# Mutations in an antibody Fv directed at a membrane fusogenic activity protein

The target was a protein annotated as "Membrane fusogenic activity".

Target sequence: MDLHVIMRRVHNTFADNGGQDEIRNVVNRLQKACASLQADMKKLESSIDTHMDGQTHDAFIERIEQLEKKRRRIEEKITILKGTVN

Starting Fv, with VH and VL each numbered sequentially: VH: EVQLVESGGGLVQPGRSLRLSCTASGFFLHILPMSWVRQAPGKGLEWVAEINTEKSGGHTEYAESVKGRFTISRDDSKSIVYLQMNSLRTEDTALYYCTRVHRYRSRSSERPYRYMRVWGKGTTVTVSS VL: DIQMTQSPSSVSASVGDRVTITCRASQSISNYLNWYQQKPGKAPKLLIYAASSLYSGVPSRFSGSGSGTDFTLTISSLQPEDFASYFCQQDYSSPYTFGGGTKVEME

In silico complex, binder last:
Amino acid sequence: MDLHVIMRRVHNTFADNGGQDEIRNVVNRLQKACASLQADMKKLESSIDTHMDGQTHDAFIERIEQLEKKRRRIEEKITILKGTVN
Amino acid sequence: EVQLVESGGGLVQPGRSLRLSCTASGFFLHILPMSWVRQAPGKGLEWVAEINTEKSGGHTEYAESVKGRFTISRDDSKSIVYLQMNSLRTEDTALYYCTRVHRYRSRSSERPYRYMRVWGKGTTVTVSS
Amino acid sequence: DIQMTQSPSSVSASVGDRVTITCRASQSISNYLNWYQQKPGKAPKLLIYAASSLYSGVPSRFSGSGSGTDFTLTISSLQPEDFASYFCQQDYSSPYTFGGGTKVEME
């Protein structure tokens, strides 16, 4: 009985720590994805400074907006996941 | 898709102040100029003010009818554009649109082309005693 | 300031009609002129930029012409959805003034 209770407590402790470590690893991967999206947007922004017709220019703006929308959705997930880790 | 939502309109007495806000939903303001355009009831469009990007120096320009009374500003970190309206007059009564200005420069021209590509729904300002 | 004089202020027309709207600038603005369409209760929508360039998704029945001070918007065959107000705007220099508008309404 005592050994069985002890082993259950150890298992629950490691499961909690393993779950929190996995969440932290997911957060780190998501943060890297956000940084990559920001780098891509910055590259597209520098391309807007070239001479383009209005509709080509607008297509670049739309692409930047798509990337920003993705970045914001990832940031929302990061915020939620950080709220689950103590 | 880019959405602009104006707020802060209302009924005010002449001589009072009001601040309009324009919130950009789901995107990016810092790469393009932003502008305010108003439309009095049953009337045409009137360009009011414009603010350039911070990269371009953040310069502001105003219609003569509002110069000295209105101030346009932007907070790109919050994706918000403001119009501070002081010393309001009855002739300022209008629906106020927030717009995003798209611009480009062709190889054959030194002067950039510009147009109001994205418009909000507007917020109504009524100035009456 | 560059004044934009738009005419007529209104036109009554039937579906299928050719409609012509003019806009005159108080000084030369080269081809720095935009045309917008506004339906009741809605925000304006860009139709034409650089005097004659049709924006993507705008029907080919819309065309713009002119340079300098005199500009024209033409709707070659009016459709039911074209009953609206139309505004020119110069983008040559600040303040970026609009014309007074033309209301196209059903006869």

All structures and effects on binding were predicted by computation rather than measured.

## Trial 1: VH R100Y and R105N

R100Y and R105N replaced two arginines in VH CDR-H3 with neutral side chains. Their original contacts were unknown, because the starting Fv could not be placed reliably on the target. The variant underperformed in silico, so the starting Fv remained the template, the best design so far. The variant's placement was also uncertain, and the loss of positive charge was only a possible cause.

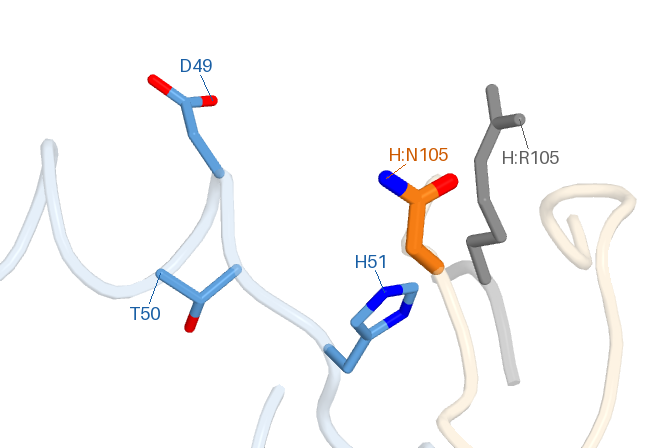
VH R105N is shown with target D49, T50 and H51, with the old side chain in gray, the new one in orange and target residues in blue. Each close-up shows one of several predicted models, with close polar atoms joined by dashes; only those that persist from model to model count as bonds in the text.

## Trial 2: VH I31L and VL Y49F

VH I31L moved a side-chain branch in CDR-H1, and VL Y49F removed a hydroxyl from a framework tyrosine. Neither original residue had an assignable partner. Although conservative, the pair was predicted to be damaging and was dropped. No dependable binding mode emerged to explain the result.

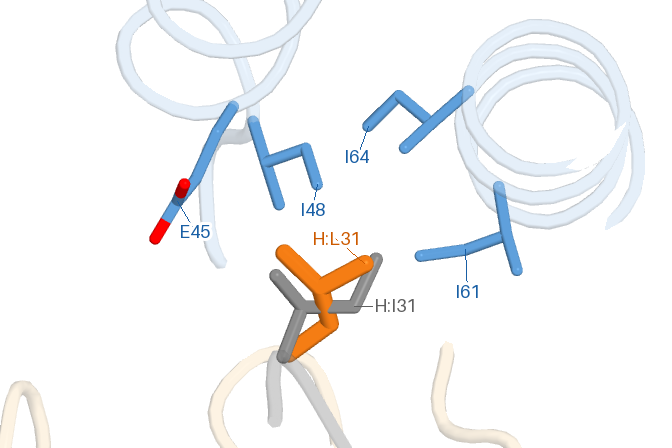
VH I31L is shown with target E45, I48, I61 and I64.

## Trial 3: VH H102D and S106T

In VH CDR-H3, whose contacts were undefined, H102D introduced a negative charge and S106T added a methyl group. The template outperformed this variant in silico and was kept. The new contacts were equally unclear. Aspartate may have been poorly suited to acidic parts of the target, but its effect could not be separated from that of threonine.

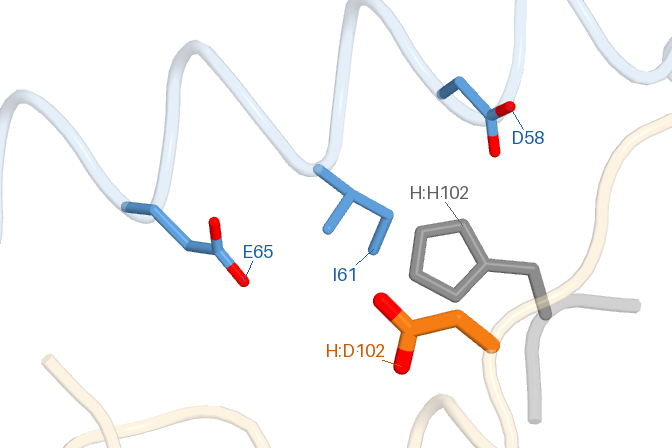
VH H102D appears with target D58, I61 and E65.

## Trial 4: VH I31N and R117K

VH I31N made a hydrophobic CDR-H1 position polar, while VH R117K kept a positive charge in CDR-H3 but removed the guanidinium group. What the original residues touched was unresolved. The combination was predicted to be damaging and was not retained. Without a reliable model of the complex, the cause remained open.

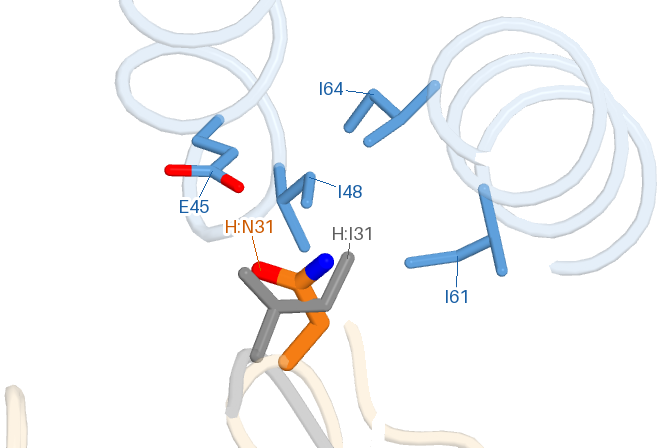
VH I31N is drawn with target E45, I48, I61 and I64.

## Trial 5: VH R100G and VL L54H

VH R100G removed a CDR-H3 side chain, and VL L54H put a polar ring in place of a CDR-L2 leucine. Neither position had known contacts. This variant underperformed the template in silico and was discarded. Its orientation on the target was uncertain, although it shared the loss of VH R100 with trial 1, suggesting a role for that arginine.

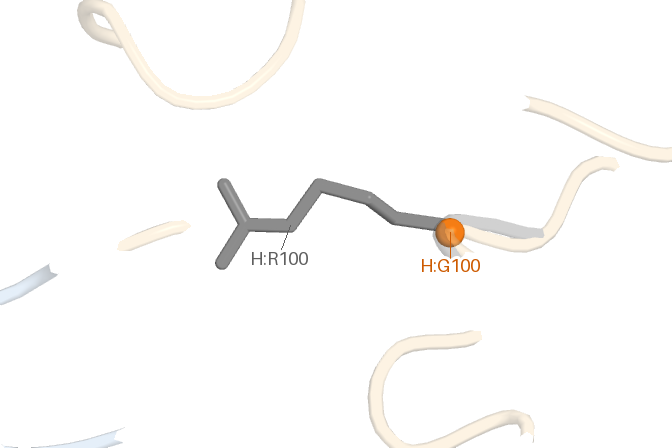
VH R100G is shown with the old binder laid onto the new pose and no target residue close enough to be drawn.

## Trial 6: VH F28M and R107K

VH F28M exchanged a CDR-H1 aromatic ring for a flexible hydrophobic chain, and VH R107K swapped basic residues in CDR-H3. The original partners of both were undetermined. The mutations were predicted to be tolerated, with no clear gain, and the template was unchanged. Contacts remained undefined, but the result suggested that neither the ring nor the guanidinium was essential in this background.

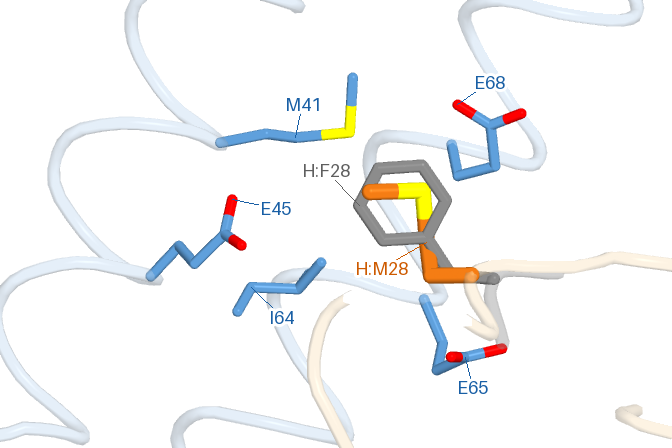
VH F28M is shown with target M41, E45, I64, E65 and E68.

## Trial 7: VH F28R

VH F28, which had no established contacts, was replaced by positively charged arginine. The variant performed about as well as the template in silico and was not carried forward. It could not be positioned reliably either, though tolerance of such different chemistry implied that little depended on this side chain.

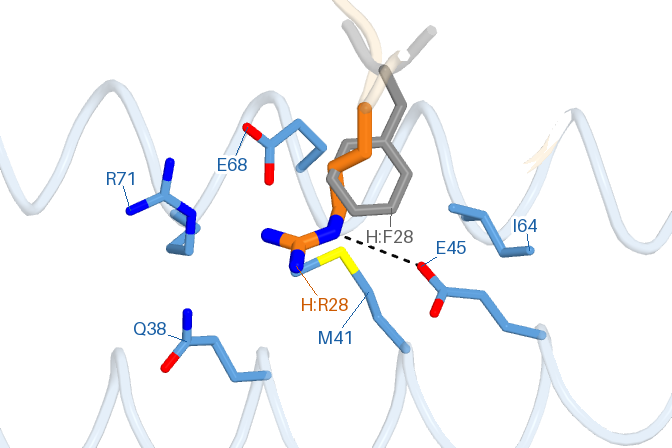
VH F28R appears with target Q38, M41, E45, I64, E68 and R71.

## Trial 8: VH R100F

VH R100, whose partners were still unknown, was changed to phenylalanine with no accompanying mutation. The substitution was predicted to be damaging, and the template stood. No trustworthy contacts emerged, but this trial isolated the position. Together with the tyrosine and glycine variants, it suggested that the charge or hydrogen bonding of arginine mattered and that bulk was no substitute.

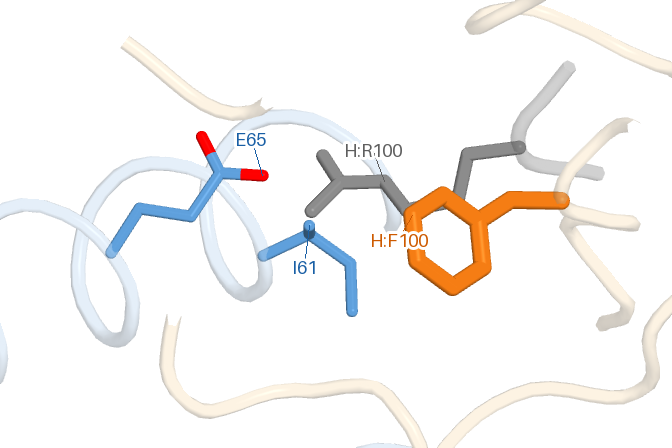
VH R100F is drawn with target I61 and E65.

## Trial 9: VH H102K

VH H102K replaced a CDR-H3 imidazole of undefined contacts with a long, positively charged chain. The lysine variant underperformed in silico and was set aside. Its binding mode was unresolved. Since variants carrying either charge here had fallen behind, the shape or hydrogen bonding of histidine may have counted for more than charge.

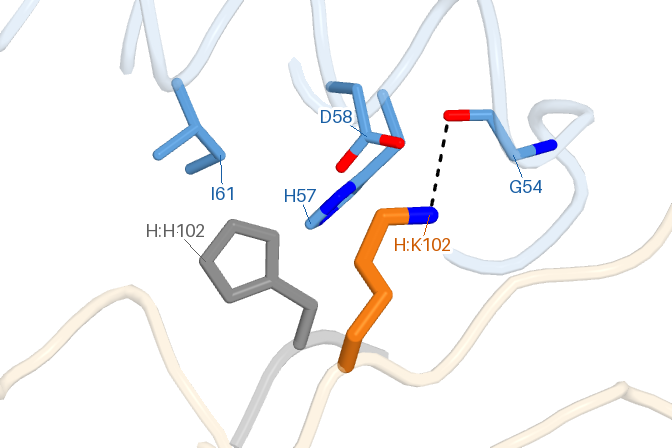
VH H102K is shown with target G54, H57, D58 and I61.

## Trial 10: VH F28N and H30N

F28N and H30N put small amides in place of two rings in VH CDR-H1, neither of which had an identifiable partner. The predicted effect was neutral, and the template was kept. The complex remained poorly defined, but the outcome again pointed to a permissive VH position 28.

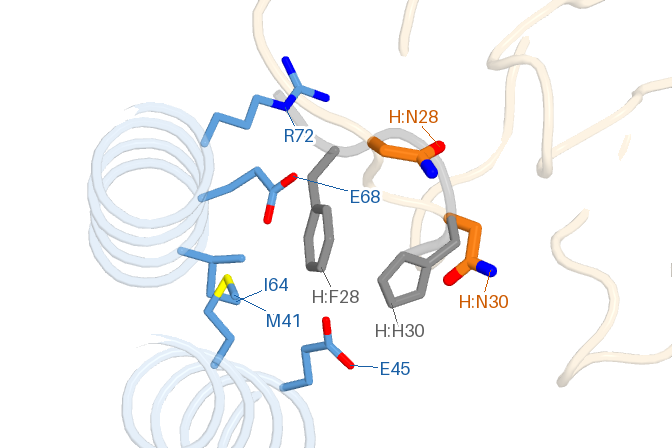
VH F28N and H30N appear with target M41, E45, I64, E68 and R72.

## Trial 11: VH S56N and Y115K

VH S56N introduced an amide in CDR-H2, and VH Y115K replaced a CDR-H3 aromatic residue with a basic one. The contacts of both original residues were unknown. The variant outperformed the template in silico by a large margin and became the new template.

The Fv now adopted a credible modelled position on the target. VH K115 formed a salt bridge with target D58 and a hydrogen bond to the backbone of target G54, whereas VH N56 made no consistent contact. Lysine was the likelier contributor, since its flexible chain can bring an amino group within reach of both a carboxylate and a backbone carbonyl. However, neither mutation was tested alone.

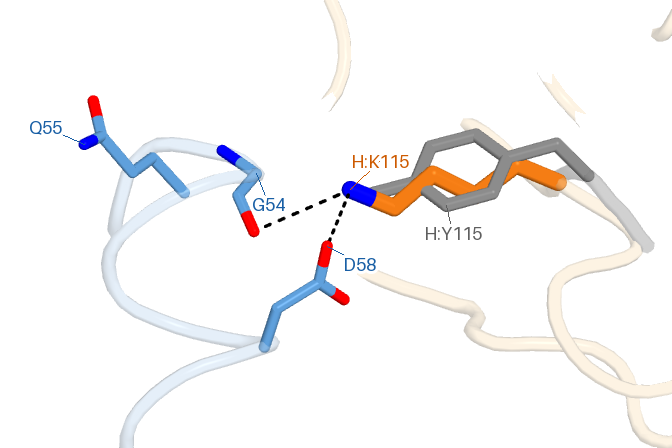
VH Y115K is drawn with target G54, Q55 and D58.

## Trial 12: VL Y55Q

VL Y55 in CDR-L2, which only grazed target D58, was replaced by glutamine. The mutation was predicted to be advantageous and entered the template.

VL Q55 hydrogen-bonded to target D58. Elsewhere, VH R117 gained a salt bridge with the same aspartate, and VH F27 came to rest against target E65. The slimmer, flexible amide probably suited this polar site better than the ring and may have let neighbouring residues settle closer.

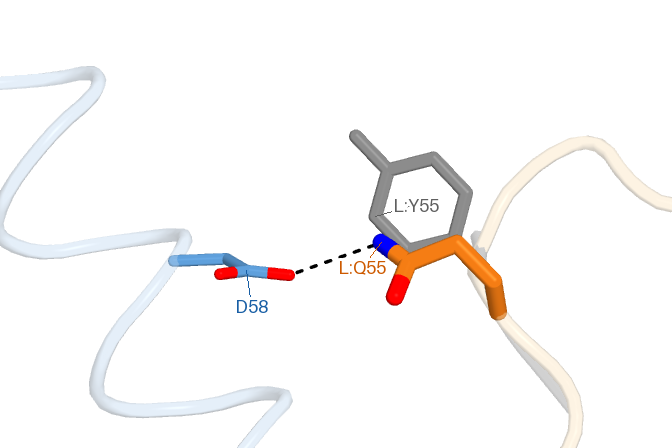
VL Y55Q is shown with target D58.

## Trial 13: VH G26Y and Y104T

VH G26Y added a ring in CDR-H1, where the glycine backbone had hydrogen-bonded to target R72. VH Y104T removed a CDR-H3 ring that lay against target D53, G54 and H57. The pair was predicted to be severely damaging, and the template was retained.

VH Y26 leaned on target K69 but lacked the backbone bond to target R72. VH T104 hydrogen-bonded to the backbone of target G54 without reproducing the tyrosine's packing, and VL Y49 lost its hydrogen bond to the backbone of target Q55. Removal of the broad aromatic surface was a plausible cause, although either mutation could have contributed.

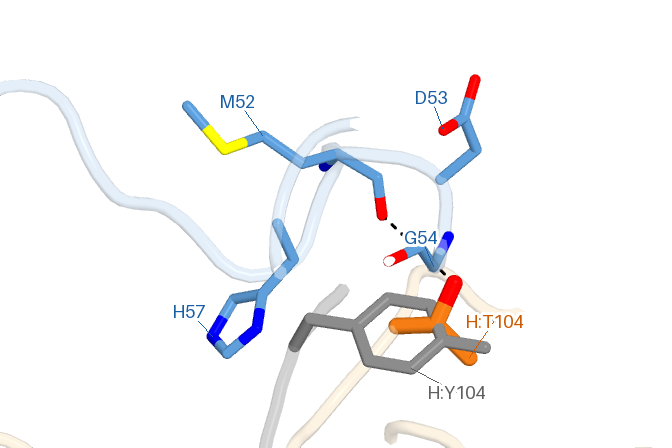
VH Y104T appears with target M52, D53, G54 and H57.

## Trial 14: VH L29I and L32F

L29I and L32F reshaped two hydrophobic side chains in VH CDR-H1. VH L29 had lightly brushed target I61, I64 and E65, and VH L32 had rested on target I61. The variant underperformed in silico, so both leucines stayed.

VH F32 still met target I61, but VH I29 had no persistent contact. The packing of VH F27 against target E65 disappeared, as did the hydrogen bond from VH K115 to the backbone of target G54. Altered branching or added bulk may have shifted the loop enough to disturb other parts of the interface.

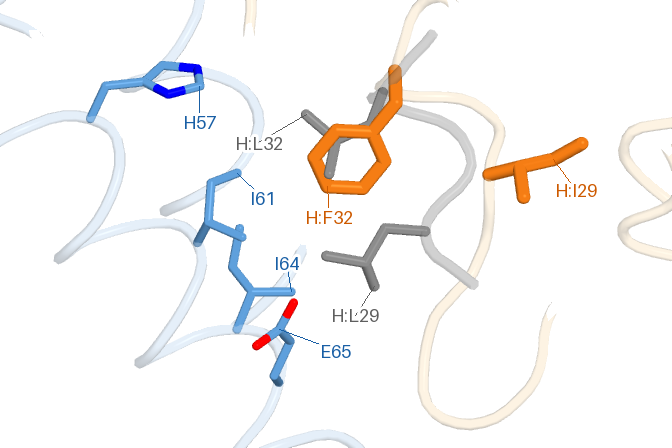
VH L29I and L32F are drawn with target H57, I61, I64 and E65.

## Trial 15: VH G26W and S106T

VH G26W introduced an indole in CDR-H1, and VH S106T added a methyl group in CDR-H3. The original residues had made backbone hydrogen bonds to target R72 and H51, respectively. This combination outperformed the template in silico and replaced it.

VH W26 kept the backbone bond to target R72 and lay against target E65, E68, K69 and R72. VH T106 only skimmed target H51, M52 and D53, and VH R105 lost its packing against target H51. The indole may have helped by covering the aliphatic stems of the charged helix residues, more broadly than tyrosine had in trial 13. Neither mutation was isolated, so this remained an inference.

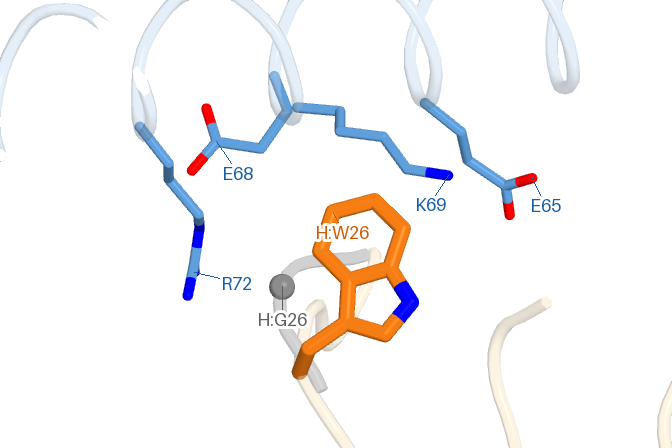
VH G26W is shown with target E65, E68, K69 and R72.

## Trial 16: VH F28P

VH F28, which made no sustained contact with the target, was replaced by proline, a residue that restricts the backbone. The mutation was predicted to be tolerated but offered no clear advantage, and it was not adopted.

VH P28 nestled against target I64 and E68, and VH I31 gained contact with target I64. Meanwhile, VH W26 lost its packing against target E65 and E68 and its backbone bond to target R72. The gains and losses appeared to offset each other.

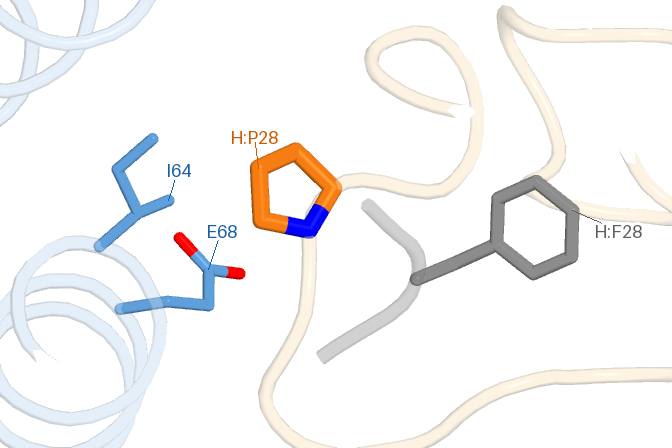
VH F28P is shown with target I64 and E68, with the old binder laid onto the new pose.

## Final design and target preferences

The best design was the template established in trial 15, carrying VH G26W, S56N, S106T and Y115K together with VL Y55Q. It far outperformed the starting Fv in silico, although its interface was predicted with only moderate confidence.

Final Fv: VH: EVQLVESGGGLVQPGRSLRLSCTASWFFLHILPMSWVRQAPGKGLEWVAEINTEKNGGHTEYAESVKGRFTISRDDSKSIVYLQMNSLRTEDTALYYCTRVHRYRTRSSERPYRKMRVWGKGTTVTVSS VL: DIQMTQSPSSVSASVGDRVTITCRASQSISNYLNWYQQKPGKAPKLLIYAASSLQSGVPSRFSGSGSGTDFTLTISSLQPEDFASYFCQQDYSSPYTFGGGTKVEME

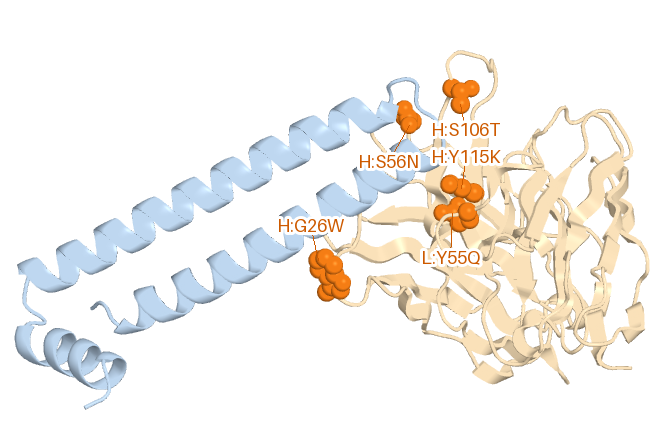
The whole final complex is shown with the target in pale blue, the binder in pale orange and the side chains that differ from the start as orange spheres.

The predictions favored basic side chains and hydrogen-bond donors opposite the target's acidic residues. Target D58 was the focus, forming salt bridges with VH K115 and R117 and hydrogen bonds with VH H102 and VL Q55. VH K55 paired with target D49, and VH R100 with target E65, which may explain why every variant lacking that arginine underperformed.

Along the target helix, the predictions favored aliphatic VH L29 and L32 against target I61, and aromatic VH W26 and F27 across the stretch from target I64 to R72. VH I31 covered target E45 and I48. Around the target's loop and the start of the following helix, the rings of VH Y104 and VL Y49 lay against target G54, and VL Y49 also bonded to the backbone of target Q55. VH R103, R105 and R107 added contacts with target H57, M52 and H51, respectively.

The predictions argued most directly against replacing VH R100 or H102. Evidence from paired mutations also cautioned against shrinking VH Y104, reshaping VH L29, I31 or L32, and making even conservative changes at VH R117 or VL Y49. VH position 28 accepted hydrophobic, basic, polar and cyclic replacements, but none brought a clear predicted gain in binding.